How can a small helical protein grip a surface that mixes aromatic rings with charges of both signs? Rings offer nonpolar area to cover, while charged and polar groups cost energy to take out of water unless they find partners. That is the problem posed by this site, spread over helices, strands and loops of a DUF3168 domain-containing protein from Halomonas.

Target sequence: MITDFYYICSQSSELQALLNDSNNDIKIFPILAPQGTGYPYIKYQTISVTTYSLLAHDDVADQVRVQVDIFAKKYSDTTSIAKEIRKTFKDLAKVEFRFEDFDNTALVYRYSLEIQFIQDVDFT

Starting binder, an 89-residue minibinder: NKFYEEIAEEIIEKLVDDIPDLDAEEIVDFIYEQLKDEGFSEEELEYVFKSMAKELIKYPQYKKKKNFVEHMFEDLFEEYKEKVKKANQ

Backbone model:
Amino acid sequence: MITDFYYICSQSSELQALLNDSNNDIKIFPILAPQGTGYPYIKYQTISVTTYSLLAHDDVADQVRVQVDIFAKKYSDTTSIAKEIRKTFKDLAKVEFRFEDFDNTALVYRYSLEIQFIQDVDFT
Amino acid sequence: NKFYEEIAEEIIEKLVDDIPDLDAEEIVDFIYEQLKDEGFSEEELEYVFKSMAKELIKYPQYKKKKNFVEHMFEDLFEEYKEKVKKANQ
Repeated sequence: MITDFYYICSQSSELQALLNDSNNDIKIFPILAPQGTGYPYIKYQTISVTTYSLLAHDDVADQVRVQVDIFAKKYSDTTSIAKEIRKTFKDLAKVEFRFEDFDNTALVYRYSLEIQFIQDVDFT
Repeated sequence: NKFYEEIAEEIIEKLVDDIPDLDAEEIVDFIYEQLKDEGFSEEELEYVFKSMAKELIKYPQYKKKKNFVEHMFEDLFEEYKEKVKKANQ
């Protein structure tokens, strides 16, 4: 089964409540959000794929590392979304804090996580 | 003003390493437990919160994030005031 950050988040009613736009589309975007996207929203991107093996085989599984950035005008919105992400992925992936800061140009908080999945590798 | 600054220093010392792992409500709850029995006015509380921001900026994790810390504590103070308002009703 291929693990998909967007798909997993989109199944969470709690994340929908925090992130849906007026069309009930969850504001989670690969790489870049559309210009003019309202806050809060999430941007994510795969930052690495590393293959490892525990046996004599050439590979067993891929570790996929995904950077997840939360953008919000209120500090509590960033921490609420981050907490809900940690709950959503609790049994699916390792979630690590990266950094948090405030963008003085956009006047928003940025809260950054790394999520690490293990995926089965197709031996071909 | 040293009294308020010393209270702010003590609170930040206990929080600084945990901030990334706590949500805003958890941070406010901790600060509330430290301050609720002091009888501070809103003006005194605002000074303590500003002093907490100034103290947090002295730590390596935050010393280049002054704007983040100042905005963060402005937001936390607003939430603290709401918690106090609820507790008094």

Every structure and outcome here is predicted by computation, and none is measured. Each design adds substitutions to the best binder so far, the incumbent, and is compared with it. Substitutions always refer to the binder.

What does D23T/Y80F do to the starting binder? D23, in a loop, rests against target T79 and K83 and forms a salt bridge with the lysine. Y80, in helix 4, has no lasting target contact.

Result: The pair is expected to enhance affinity and is carried forward. T23 keeps the packing without the salt bridge, and F80 stays off the interface. Binder E26 also pairs with target K83 in the starting design, so a second acid may be dispensable, but neither substitution can be credited alone.

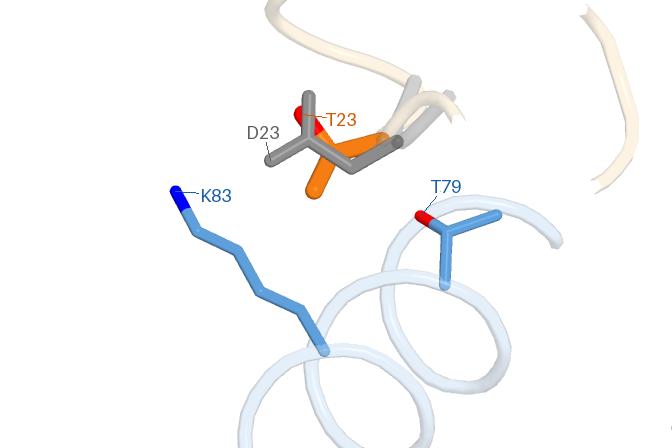
D23T beside target T79 and K83, with the old side chain in gray, the new in orange and target residues in blue. These views use one predicted model apiece and draw its polar contacts as dashes; the text counts only contacts that most of the models share.

How does I27N/Y62F compare? I27 in helix 2 only grazes target Y75, and Y62 in a loop lies just within reach of target E100.

Result: It is inferior by the score. N27 still grazes target Y75, F62 loses its slight contact, and binder N67 gains a hydrogen bond to the backbone of target F102. A polar amide may suit the neighboring ring poorly, or the lost hydroxyl may matter near the glutamate.

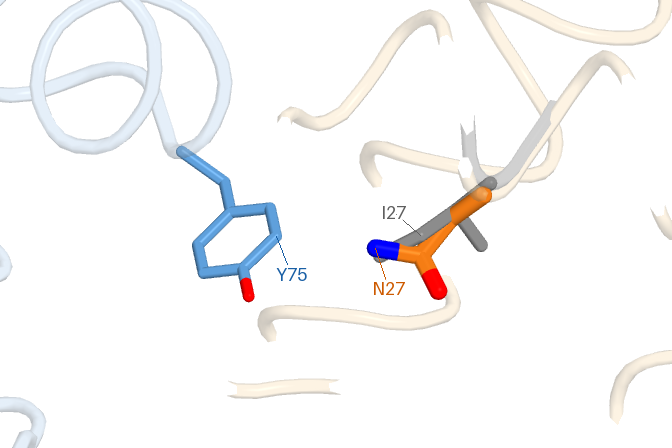
I27N beside target Y75.

D21, in helix 1, forms a salt bridge with target R86. What follows from D21Y?

Result: The substitution is predicted to stabilize the complex and joins the incumbent. Y21 packs against both target R86 and F97. An aromatic ring can lie along an arginine and meet another ring, which plausibly repays the loss of an exposed ion pair.

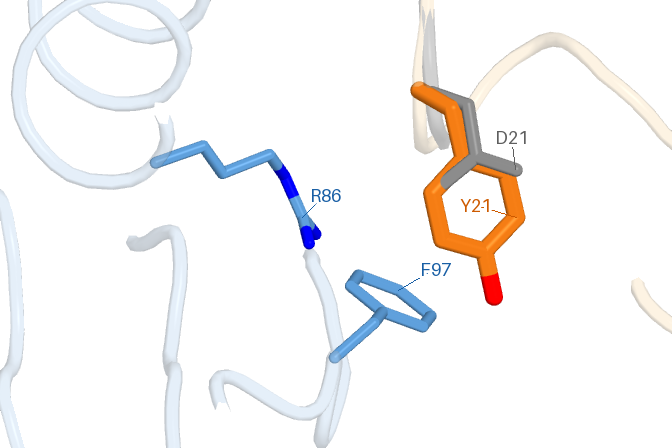
D21Y with target R86 and F97.

S51, in helix 3, makes no regular contact with the target. Does S51A matter?

Result: The score is about level, and the incumbent stays. A51 is also away from the interface, and any benefit from alanine's preference for helices goes unseen.

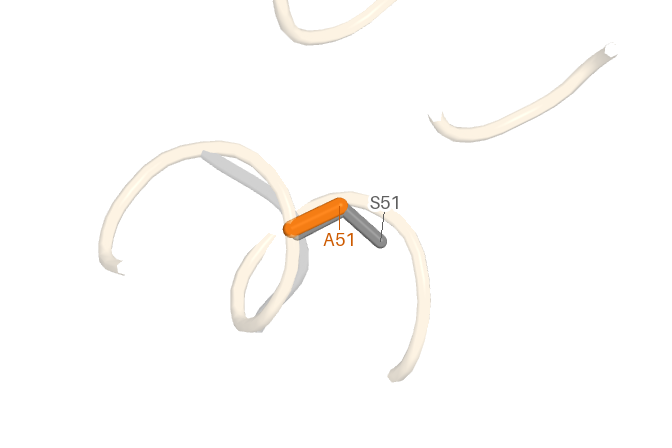
S51A, with no target residue near enough to draw.

What is the effect of I19V/K65L? I19 in helix 1 brushes target Y75 and E100, while K65 in a loop donates a hydrogen bond to the backbone of target E100.

Result: This design is expected to reduce affinity sharply. V19 keeps the same faint contacts, but L65 only skims target E100 and D101. Binder N67 again bonds to the target F102 backbone. Losing a hydrogen bond and a positive charge beside acidic residues is a likely cause, although the smaller valine could contribute.

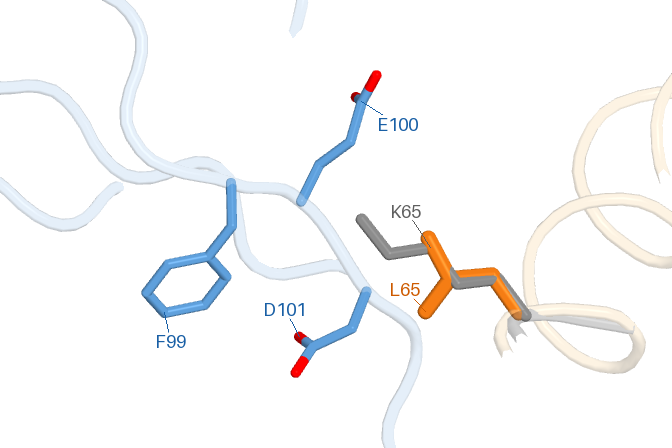
K65L near target F99, E100 and D101.

And K14V, at a helix 1 position with no persistent target contact?

Result: Predicted affinity is essentially unchanged, and the substitution is not kept. V14 does not engage the target either, so this lysine's charge appears to matter little.

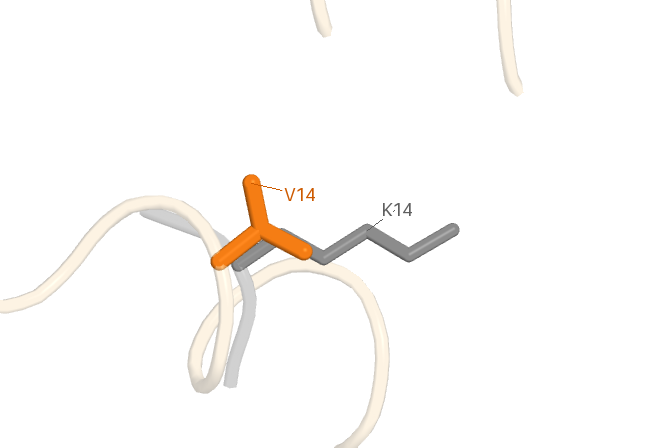
K14V, with no target residue in drawing range.

In helix 4, F68 packs against target Y75, E100, D101, F102 and Y109. M72 touches target Y75 and has a backbone hydrogen bond to target Y109. How does F68Y/M72L fare?

Result: It is predicted to destabilize the complex greatly. Y68 retains the packing and adds a hydrogen bond to target E100, and binder N67 bonds to the target F102 backbone. L72 still touches target Y75, but the bond to Y109 is gone. The hydroxyl may be awkward in this enclosed spot, or branched leucine may fit less well than flexible methionine.

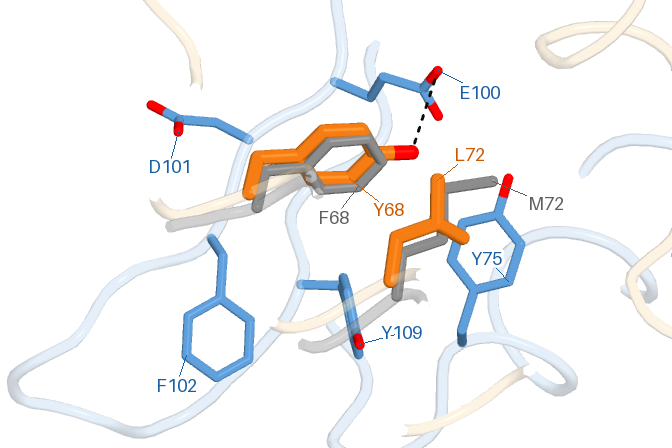
F68Y/M72L among target Y75, E100, D101, F102 and Y109.

What about N67T/F68Y? N67 in helix 4 hydrogen-bonds to target N104, next to F68 and its broad packing.

Result: The design is inferior by the score. T67 packs on target F102 and N104 without the hydrogen bond. Y68 bonds to target E100 but leaves target Y75. Elsewhere, binder I27 packs on target Y75 and binder Y62 bonds to target E100. Both designs containing Y68 lose ground, which casts suspicion on the hydroxyl without isolating it.

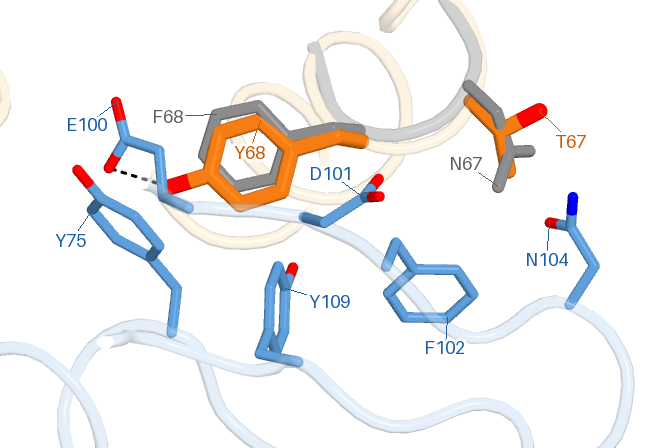
N67T/F68Y with target Y75, E100, D101, F102, N104 and Y109.

What happens with K65R/F68H/M72E/L76I? K65 bonds to the target E100 backbone, and F68, M72 and L76 in helix 4 all pack against target Y75.

Result: The combination is expected to reduce affinity severely. The prediction yields no reliable arrangement of the complex, so new contacts cannot be assigned. Placing histidine and glutamate where nonpolar groups covered aromatic rings is a plausible cause.

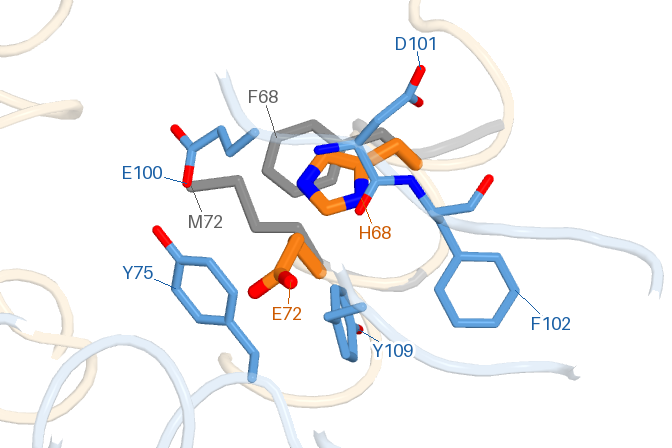
F68H and M72E, overlaid on the earlier design's pose, with target Y75, E100, D101, F102 and Y109.

Consider Y62L/F68K. Y62 lightly touches target E100, and F68 lies between the target's rings and its acidic E100 and D101. Which way does this design go?

Result: It is far inferior by the score, and its placement on the target is too uncertain to interpret. Lysine might complement the acids, but it probably cannot replace a flat hydrophobic ring. The share due to L62 is unknown.

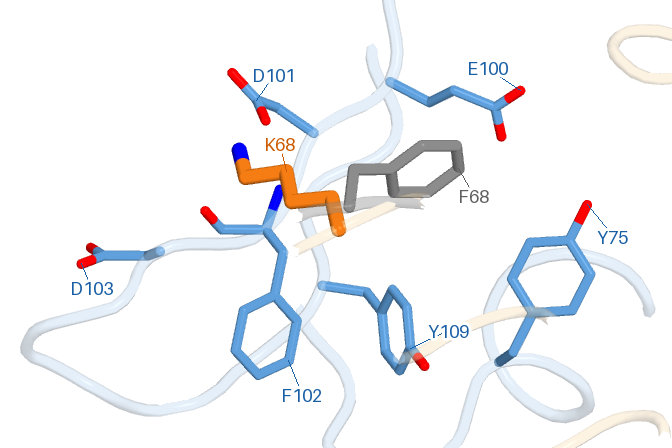
F68K, overlaid on the earlier design's pose, with target Y75, E100, D101, F102, D103 and Y109.

In N1S/E9K/N67S/V69A, only N67 has a steady target contact, its hydrogen bond to N104. N1 is at the chain's start, E9 in helix 1 and V69 in helix 4. What is the net effect?

Result: The set is predicted to stabilize the complex and becomes the incumbent. S67 preserves the hydrogen bond, and the other new residues stay clear of the target. Binder I27 now packs on target Y75, and binder Y62 packs against and bonds to target E100. The helices may settle slightly differently, but similar contacts accompanied N67T/F68Y, so these alone do not explain the gain.

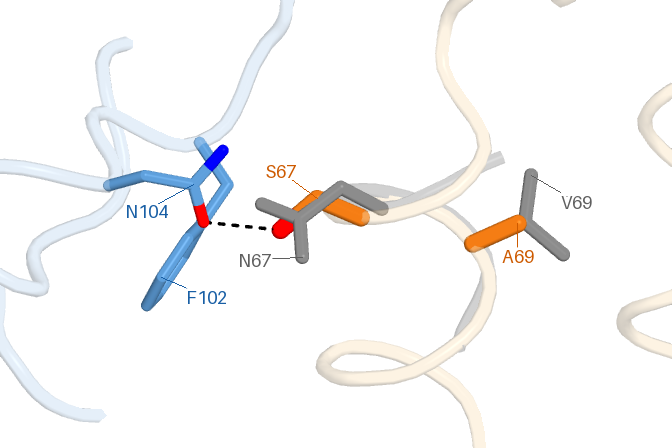
N67S and V69A near target F102 and N104.

Neither E6 in helix 1 nor F40 in a loop holds on to the target. What does E6G/F40L change?

Result: Expected affinity hardly moves, and the incumbent stands. Both replacements remain outside the interface. Glycine usually weakens a helix, but no such cost is evident here.

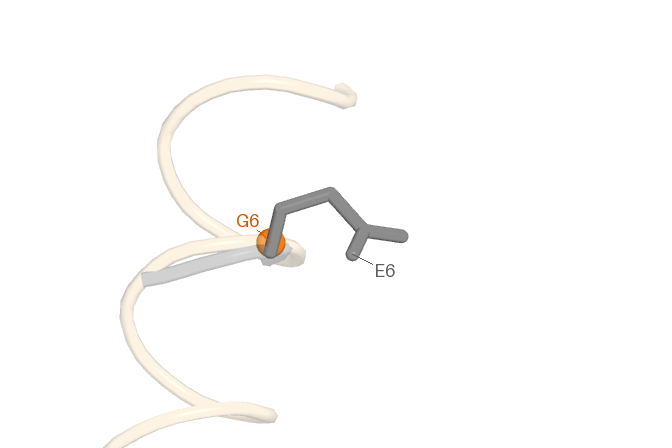
E6G, with no target residue close enough to show.

K50 in helix 3 has no stable target contact, whereas E79 in helix 4 hydrogen-bonds to target S76. How does K50Q/E79I rank?

Result: It roughly ties by the score and is not adopted. Q50 remains uninvolved, and I79 merely brushes target S76. The lost hydrogen bond seems to be worth little, perhaps because water can replace it.

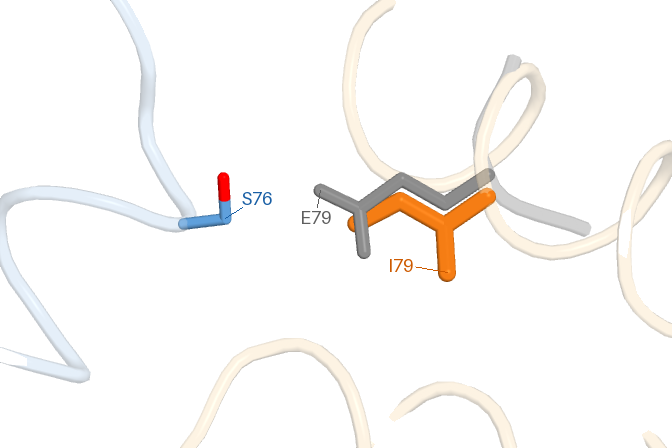
E79I beside target S76.

What comes of I19R/P20W/H71L/D75F? In helix 1, I19 grazes target Y75 and E100, and P20 packs on target F97 with a backbone hydrogen bond to target Y111. In helix 4, H71 packs on target F102 and Y109, and D75 hydrogen-bonds to target Y109 and the target Y75 backbone.

Result: The design is predicted to destabilize the complex drastically, and no dependable binding mode emerges. Bulky replacements may crowd the interface, and phenylalanine cannot supply aspartate's side-chain hydrogen bonds. The blame cannot be divided among the substitutions.

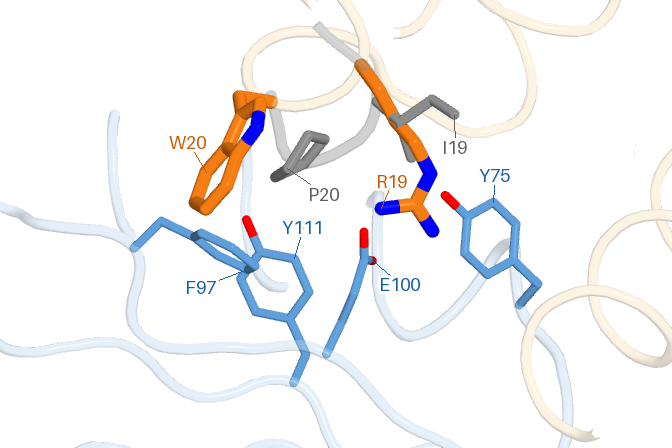
P20W and I19R, overlaid on the earlier design's pose, with target Y75, F97, E100 and Y111.

How does Y21F/F68L/L76I/E79Y perform? Y21 lies on target R86 and F97, F68 and L76 both meet target Y75, and E79 bonds to target S76.

Result: It is expected to reduce affinity. F21 and I76 keep their predecessors' contacts, and Y79 both bonds to and packs on target S76. L68 keeps its other neighbors but loses target Y75, as do binder A24 and I27. Poorer coverage of that tyrosine is a likely explanation.

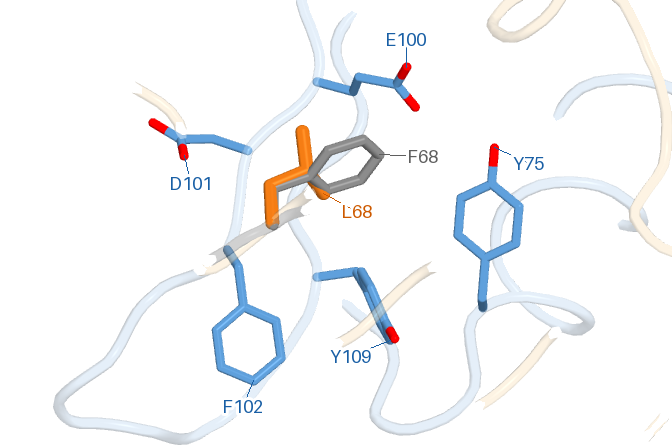
F68L among target Y75, E100, D101, F102 and Y109.

H71 packs on target F102 and Y109 and makes a backbone hydrogen bond to the latter. What does H71N alone do?

Result: Predicted stability is about the same, so the incumbent is retained. N71 reproduces these contacts, suggesting that the position does not need a ring.

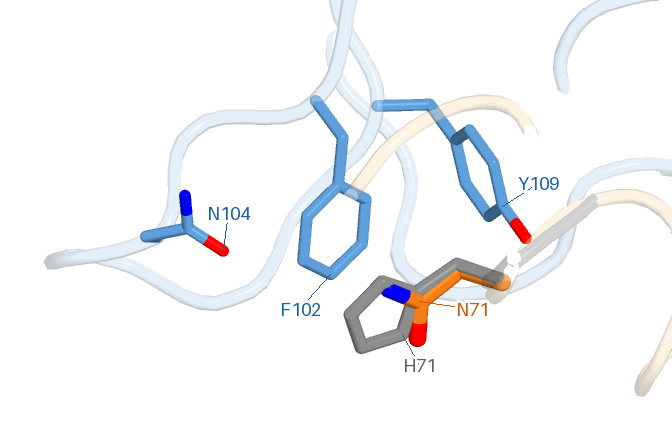
H71N with target F102, N104 and Y109.

F68 and H71 both lie against target F102 and Y109, with F68 also reaching target Y75. What is the outcome of F68H/H71W?

Result: The pair is inferior by the score. W71 keeps the histidine's contacts and extends to target L107, but H68 and binder I27 no longer pack on target Y75. The added reach apparently fails to offset uncovering that ring, though tryptophan's bulk could itself be at fault.

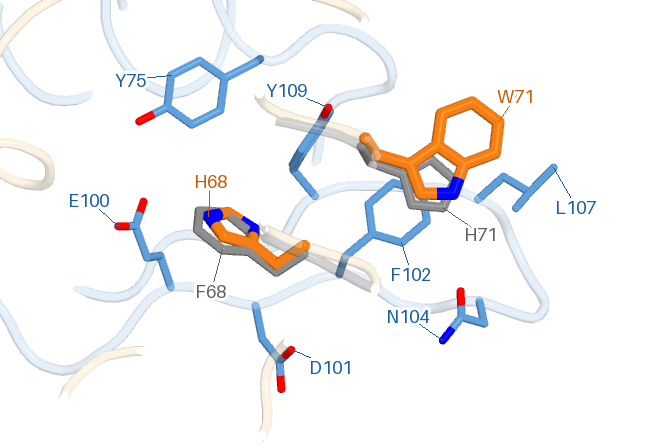
F68H/H71W with target Y75, E100, D101, F102, N104, L107 and Y109.

The best design overall carries N1S/E9K/D21Y/D23T/N67S/V69A/Y80F. It is far superior to the start by the score, and its interface is predicted with confidence.

Final binder: SKFYEEIAKEIIEKLVDDIPYLTAEEIVDFIYEQLKDEGFSEEELEYVFKSMAKELIKYPQYKKKKSFAEHMFEDLFEEFKEKVKKANQ

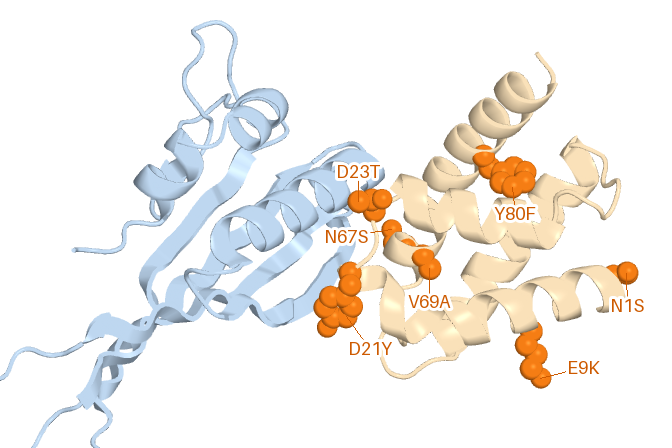
The final complex, with the target in pale blue, the binder in pale orange and side chains that differ from the start as orange spheres.

The predictions favor a binder that covers the target's aromatic rings. Target Y75 is enclosed by nonpolar binder residues A24, I27, F68, M72 and L76, with F68 also spanning target F102 and Y109. Every design replacing F68 ranks lower, though each has other substitutions too. Beside binder P20, an aromatic side chain at position 21 is favored over aspartate against target R86 and F97, the only gain traced to a single substitution.

Around this packing, the favored design keeps polar partners: binder K65 for the target E100 backbone, Y62 for target E100, a small serine at 67 for target N104, D75 for target Y109 and the Y75 backbone, and E26 for target K83. Binder position 71 accepts histidine or asparagine, position 23 needs no acid, and position 79 seems tolerant. The predictions argue against combinations that put polar or charged groups at binder positions 68 and 72, remove the donor at 65, crowd positions 19 and 20, or uncover target Y75 in exchange for contacts elsewhere.